# A nanobody against a cyanobacterial anti-sigma factor antagonist

The nanobody covers one face of a helix on its target, an anti-sigma factor antagonist from Cyanophyceae, along with the neighbouring loops and a short strand. This surface mixes hydrophobic side chains with serines, amides and exposed backbone. Nothing here is measured in a laboratory: structures and outcomes alike come from computational prediction.

Target sequence: MQVFSLPHQVEVVQLSGHLNAAHADAFRDQLIAAVSSGESTALLLDMSQVESMDSAGLMVLVSALSLAQSLNRPLNLCSVSAPVRIILELTQLDRLFPIFKDRAACETAQV

Starting binder: DVQLVESGGGLVQPGGSLRLSCAASGDISGISWRGWYRQAPGKQRELVATIAIFDYTDYADSVKGRFTISRDNAKNTVYLQMNSLRPEDTAVYYCNAKRQVNALPIESYWGQGTLVTVSS

A model of the two together, with the target as the first chain:
């Protein structure tokens, strides 16, 4: 019988604040570092503390997705607020990122 | 399944230009990321250019300003316009397409490669 330890297949990055033009460089640096860590395990961006997003923030997510794809690293989101989710749906980015209710839902999907 | 077919490679003098094409067919739904890689003899395959959703593009530093990736969604084709070619650009060029399906590993599809030789 194999026992699975959590979260051995998912690496979590907590994002917070306003994902916008004023903070885009900081978010980009954080995401590039996380995606580039040299691991091929899935990444989960916890957006529970992300308060807003504009077009600059959206392009940061697109750049992180592109880098993750180049490294064969699945990229997932969770805990997306209603305002942010509407933006993802209007731009159809929700079709490219699995979006989970919370961290636990993502970890369950990995098993 | 996804099939990728490259074309446009060949022999060119330094300073010259080539345009590579990569046509995709099959089950291409959900493919949002296309890339060009190259592999020179005795070297590891390296990423050259990528194009993602919203035509977000990125380039290796060694090709910035000389190469341009673009796509024609109606033809499911990605192009690599290579200008000001140098001998160090000599390599087999591979196109790649990737798709993430839920939390599963990323699917990756490759063409057979097209040889570009830059020599006087």
């Amino acid at each position: 019988m194999q026992v699975f330890s959590l979260p051995h297949q998912v690496e979590v990055v907590q994002l917070s604040g306003h994902l916008n033009a004023a903070h885009a460089d900081a978010f980009r640096d954080q995401l590039i570092a996380a995606v580039s860590s040299g691991e091929s395990t899935a990444l989960l961006l916890d957006m529970s503390q992300v308060e807003s997003m504009d077009s600059a923030g959206l392009m940061v997510l697109v750049s992180a997705l592109s880098l993750a794809q180049s490294l064969n690293r699945p990229l997932n989101l969770c805990s997306v607020s209603a305002p942010v989710r509407i933006i993802l749906e209007l731009t159809q980015l929700d079709r490219l990122f699995p979006i989970f209710k919370d961290r636990a839902a993502c970890e369950t999907a990995q098993v | 399944d996804v099939q990728l077919v490259e074309s446009g490679g060949g022999l060119v003098q330094p300073g010259g230009s080539l345009r590579l094409s990569c046509a995709a067919s099959g089950d291409i739904s959900g493919i949002s990321w296309r890339g060009w890689y190259r592999q020179a003899p005795g070297k590891q395959r390296e990423l050259v250019a990528t194009i993602a959703i919203f035509d977000y593009t990125d380039y290796a530093d060694s090709v910035k300003g000389r190469f341009t990736i673009s796509r024609d969604n109606a033809k499911n084709t990605v192009y690599l316009q290579m200008n000001s070619l140098r001998p160090e650009d000599t390599a087999v060029y591979y196109c790649n397409a990737k798709r993430q399906v839920n939390a599963l590993p990323i699917e990756s599809y490759w063409g057979q490669g097209t040889l570009v030789t830059v020599s006087s």

Numbering is sequential along each chain. Each step mutates the reference, meaning the best design so far.

## Step 1: F54Y and I106F

F54Y with I106F renders the binder far less potent in prediction. In the reference, CDR2's F54 lies against target L58, M59, V62 and T91, and CDR3's I106 against target Q69, N72, R73 and P74. An added hydroxyl or a bulkier ring might fit poorly, but the variant has no reliable pose to inspect.

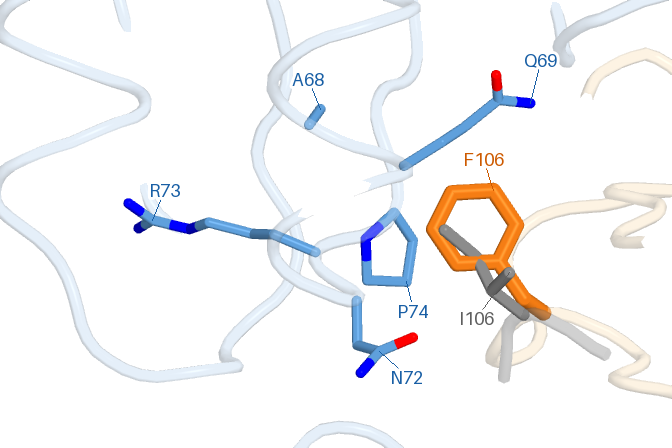
I106F beside target Q69, N72, R73 and P74, with the old side chain gray, the new one orange and the target blue. Each close-up shows one of several predicted models, with close polar atoms joined by dashes; the text counts only contacts that most of the models share.

## Step 2: I106F and S108L

With I106F and S108L, predicted binding falls sharply, and placement is again uncertain. CDR3's S108 has no lasting target contact to lose, so suspicion falls on the recurring phenylalanine.

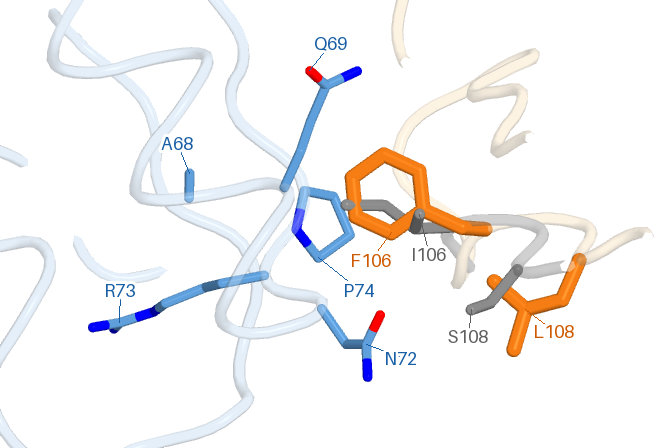
I106F and S108L, with target A68, Q69 and N72 to P74.

## Step 3: W33S, Y56L and P105E

For W33S, Y56L and P105E, predicted affinity is up, and this variant becomes the reference. In CDR1, W33's hydrogen bonds to target S66 give way to a serine that grazes target Q69. CDR2's L56 keeps target V62 and S63 but loses M59 and S66, while CDR3's E105 brushes target P74.

Elsewhere, binder K98 loses its backbone partners, target Q69 and S70. Binder S32 gains a hydrogen bond to target Q69, and binder A103 bonds through its backbone to target N76 and packs against target F100. The smaller side chains may let the loops settle differently, though no single mutation can be credited.

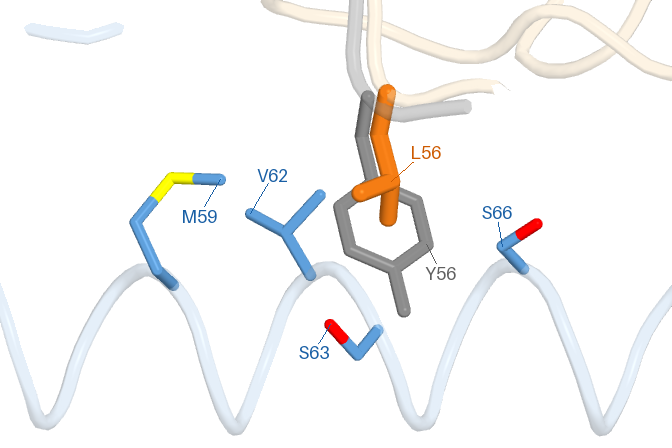
Y56L beside target M59, V62, S63 and S66.

## Step 4: S32E and F54L

The binder with S32E and F54L is a weaker predicted hit than the reference. E32 still meets target L96 but lacks serine's hydrogen bond to target Q69, against which binder K98 also stops packing. L54 keeps target M59 and V62 but loses T91, suggesting that leucine covers this patch less fully than a ring.

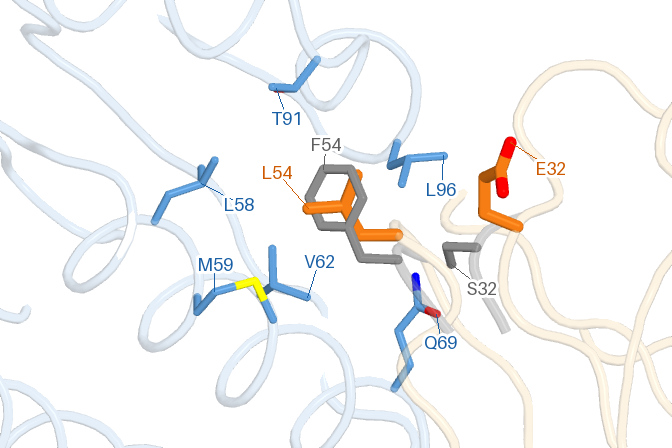
F54L and S32E among target L58, M59, V62, Q69, T91 and L96.

## Step 5: G30V, L56N and I106V

The binder with G30V, L56N and I106V is predicted to underperform the reference. CDR1's V30 loses glycine's faint contact with target R95 and L96. N56 trades packing on target V62 and S63 for a hydrogen bond to S63, and the shorter V106 misses target R73. The bond apparently fails to repay the lost packing.

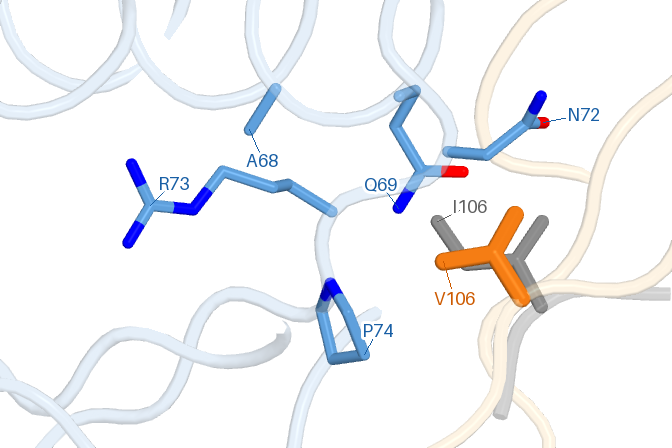
I106V beside target Q69, N72, R73 and P74.

## Step 6: K98T and Q100I

K98T with Q100I renders the modelled binder much less potent and leaves its position unresolved. In the reference's CDR3, K98 hydrogen-bonds to target N72, and Q100 bonds to target N76 and the L75 backbone while resting on target P74 and P98. Threonine probably lacks the reach, and isoleucine's side chain cannot hydrogen-bond.

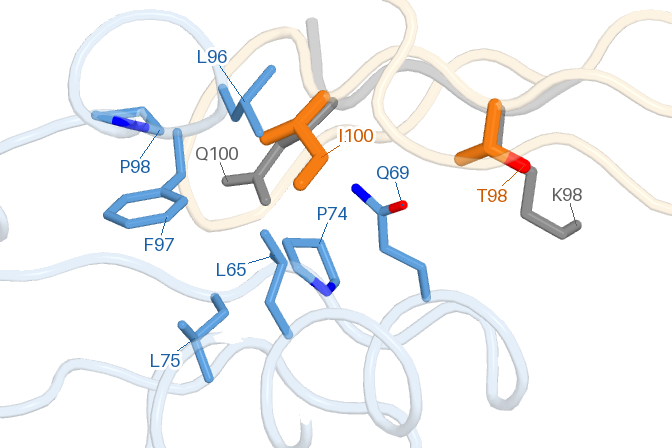
Q100I and K98T laid onto the earlier pose, near target Q69, P74, L75 and P98.

## Step 7: I31W and L104M

With I31W and L104M, predicted binding is about level, so the reference stays. CDR1's W31 loses a marginal contact with target L96. CDR3's M104 keeps leucine's contact with target Q110 and adds H8, V10 and A42, yet the wider coverage brings no net gain.

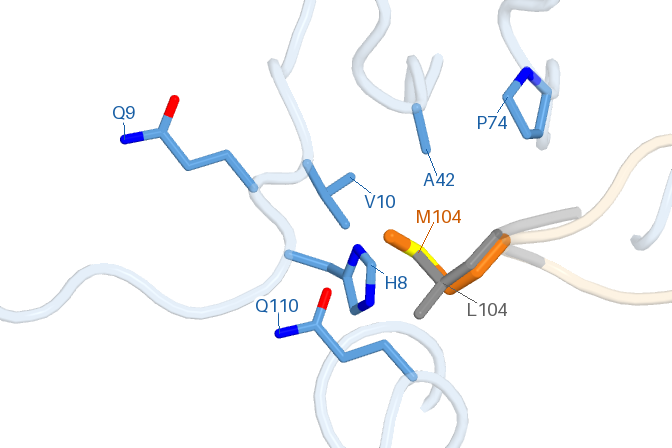
L104M near target H8, V10, A42 and Q110.

## Step 8: L104G and E105P

For L104G and E105P, predicted affinity is far down, and no convincing complex emerges. Glycine removes the side chain that meets target Q110, and proline replaces a glutamate that only skims target P74. The starting binder also has P105, which points toward the glycine, or the pairing, as unsettling CDR3.

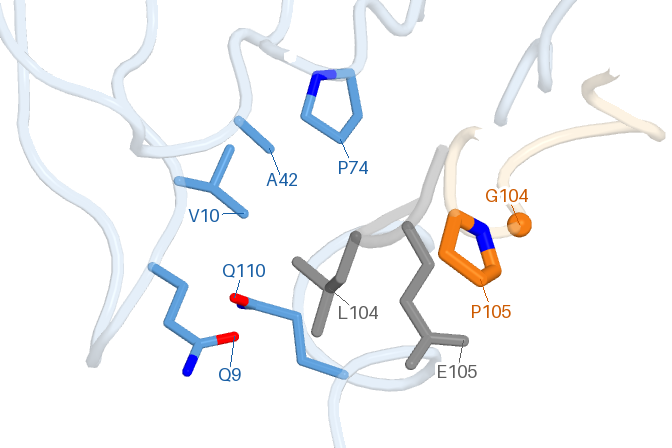
L104G and E105P laid onto the earlier pose, near target A42, P74 and Q110.

## Step 9: L56S, L104I and I106M

The binder with L56S, L104I and I106M is a weaker hit in prediction. S56 gives up target V62 and S63 for a glancing contact with S66. M106 loses target Q69, and binder K98 loses its bond to target N72. These losses seem to outweigh new packing of binder I104 on target A42 and binder A52 on target S66.

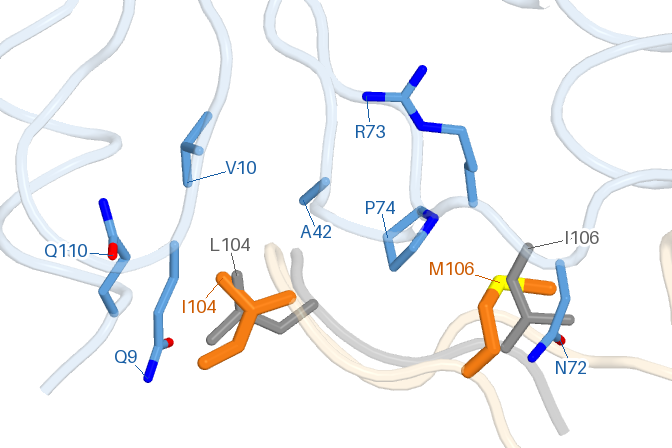
I106M and L104I with target A42, N72, R73, P74 and Q110.

## Step 10: S33F and A103G

The binder with S33F and A103G is predicted to underperform the reference badly. The pose shifts, neither new residue holds a steady contact, and binder K98 and I106 stop packing on target Q69. A103's contacts with target N76 and F100 vanish, perhaps because glycine lacks a methyl group and loosens the loop.

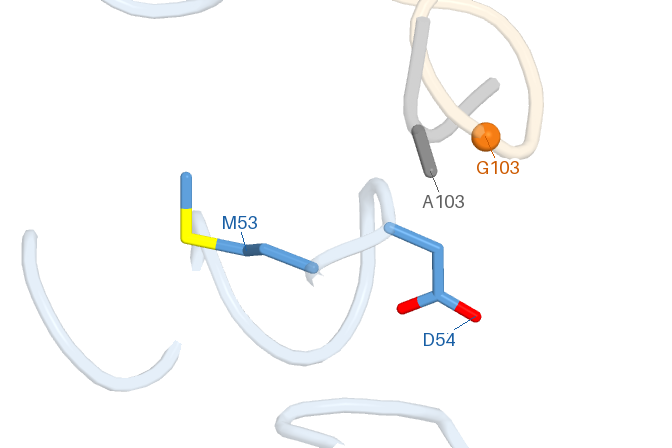
A103G with the old binder laid onto the new pose, near target M53 and D54.

## Step 11: I53V, L56S and I106T

I53V, L56S and I106T render the binder far less potent in prediction, with no dependable pose. CDR2's I53 ordinarily contacts target V62, L93 and L96. All three mutations shrink a hydrophobic side chain at the interface, so reduced packing is a plausible cause.

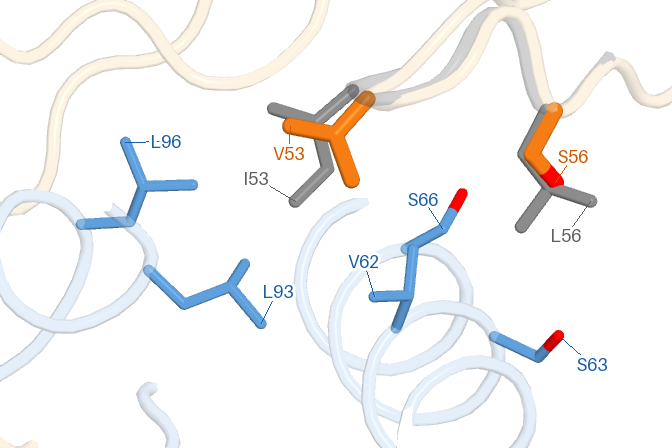
I53V and L56S laid onto the earlier pose, by target V62, S63, L93 and L96.

## Step 12: L56Y and L104Y

With L56Y and L104Y, predicted binding rises, and both are carried forward. The restored Y56 spans target M59, V62, S63 and S66. Y104 leaves target Q110 for H8, V10 and A42 and hydrogen-bonds to the target's C106 backbone, while binder N102 gains target V111. Methionine reaches the same three residues without that bond, so tyrosine's polar tip may matter, although Y56 could equally explain the gain.

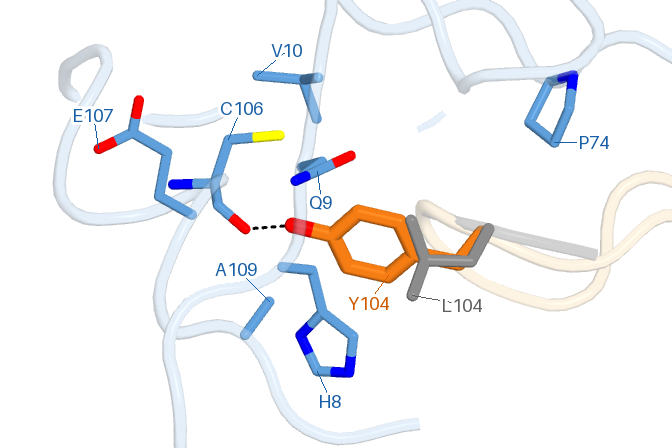
L104Y among target H8, V10, C106 and A109.

## Step 13: S32Y and A103Y

For S32Y and A103Y, predicted affinity drops steeply, and the binder cannot be placed reliably. S32 sits against target Q69 and L96, and A103 against target N76 and F100. Either site may lack room for a ring.

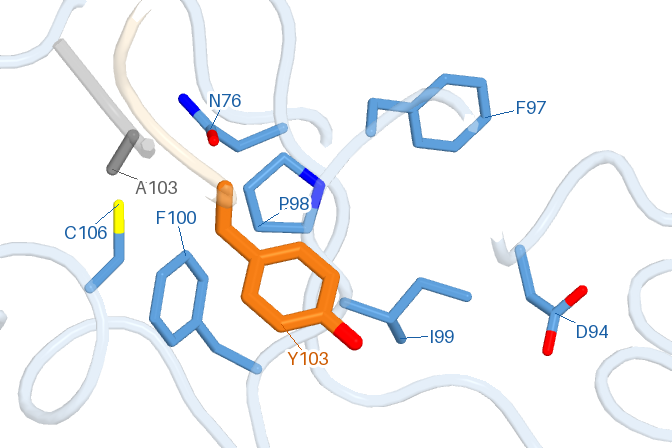
A103Y laid onto the earlier pose, near target N76, P98 and F100.

## Step 14: E105K and I106F

The binder with E105K and I106F is a much weaker predicted hit. Both positions keep their target partners despite the reversed charge and added bulk. Binder Y56 loses target V62, while binder K98 regains the target's Q69 backbone. These modest changes do not explain so large a fall.

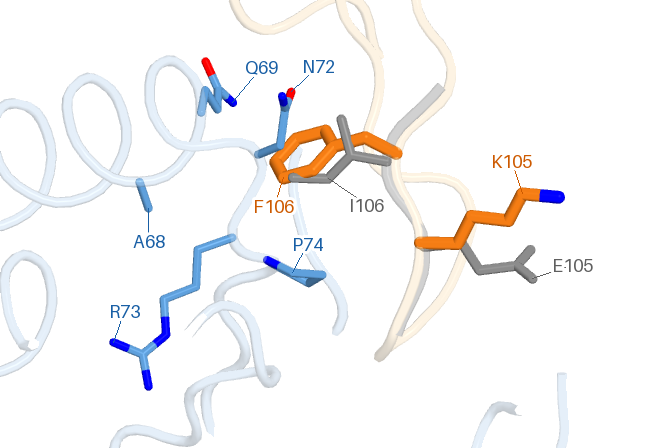
I106F and E105K near target Q69, N72, R73 and P74.

## Step 15: S33F and A52V

The binder with S33F and A52V is predicted to outbind the reference and replaces it. F33 extends serine's contact with target Q69 to S70, and CDR2's V52 turns a faint contact with target S66 into packing. Binder K98 exchanges packing on target Q69 for a bond to its backbone. Both larger side chains plausibly fill space along the helix. S33F is thus tolerable here, which suggests that step 10 reflects A103G or the different background.

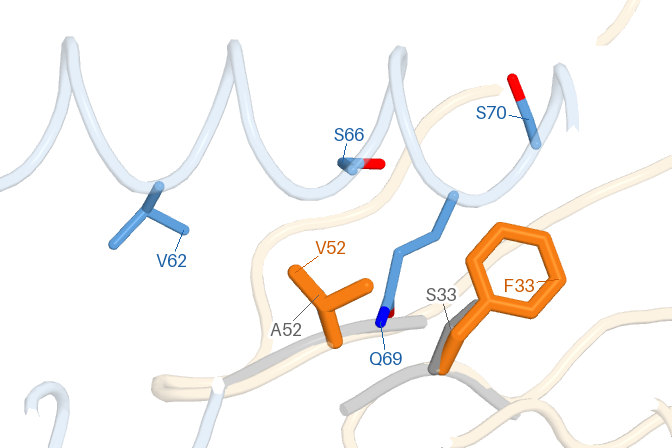
S33F and A52V beside target V62, S66, Q69 and S70.

## Step 16: A103D and I106R

A103D with I106R renders the modelled binder far less potent, and no credible pose remains. Aspartate brings charge to a site that packs on target F100, and arginine to one beside target R73. Desolvation or repulsion could be responsible.

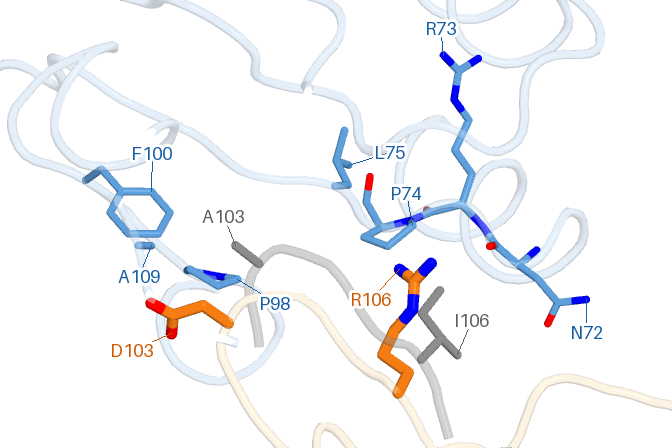
I106R and A103D laid onto the earlier pose, near target R73, P74 and F100.

## What the target favors

The best design comes from step 15. It differs from the start by W33F, A52V, L104Y and P105E and is predicted to bind far better, with a confidently modelled interface.

Final binder: DVQLVESGGGLVQPGGSLRLSCAASGDISGISFRGWYRQAPGKQRELVATIVIFDYTDYADSVKGRFTISRDNAKNTVYLQMNSLRPEDTAVYYCNAKRQVNAYEIESYWGQGTLVTVSS

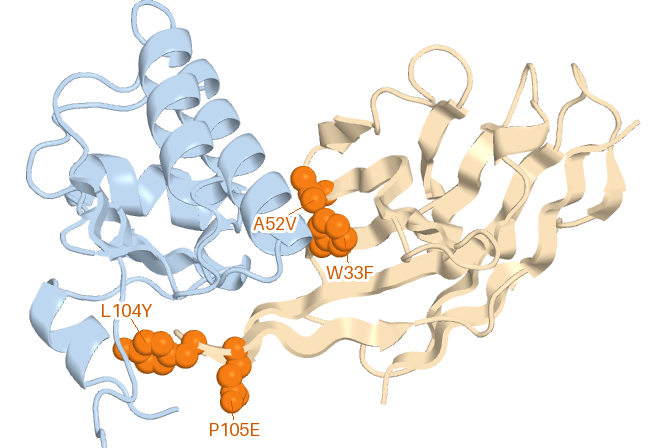
The final complex, with the target pale blue, the binder pale orange and side chains that differ from the start as orange spheres.

The predictions favor hydrophobic and aromatic coverage of the target helix, supplied by binder F33, V52, I53, F54 and Y56. In CDR3 they favor long polar side chains, with K98 bonding to target Q69 and N72, and Q100 to target L75 and N76. They also favor a small A103 against target F100, and Y104 against target H8 and V10 with a bond to the target's C106 backbone.

Every variant replacing binder I106, S32 or A103 fares worse, although mutations always come in combination, so individual blame remains an inference. The predictions argue against glycine at binder positions 103 and 104, small polar residues at 56, bulk or charge at 32 and 103, and removing the hydrogen-bonding side chains at 98 and 100.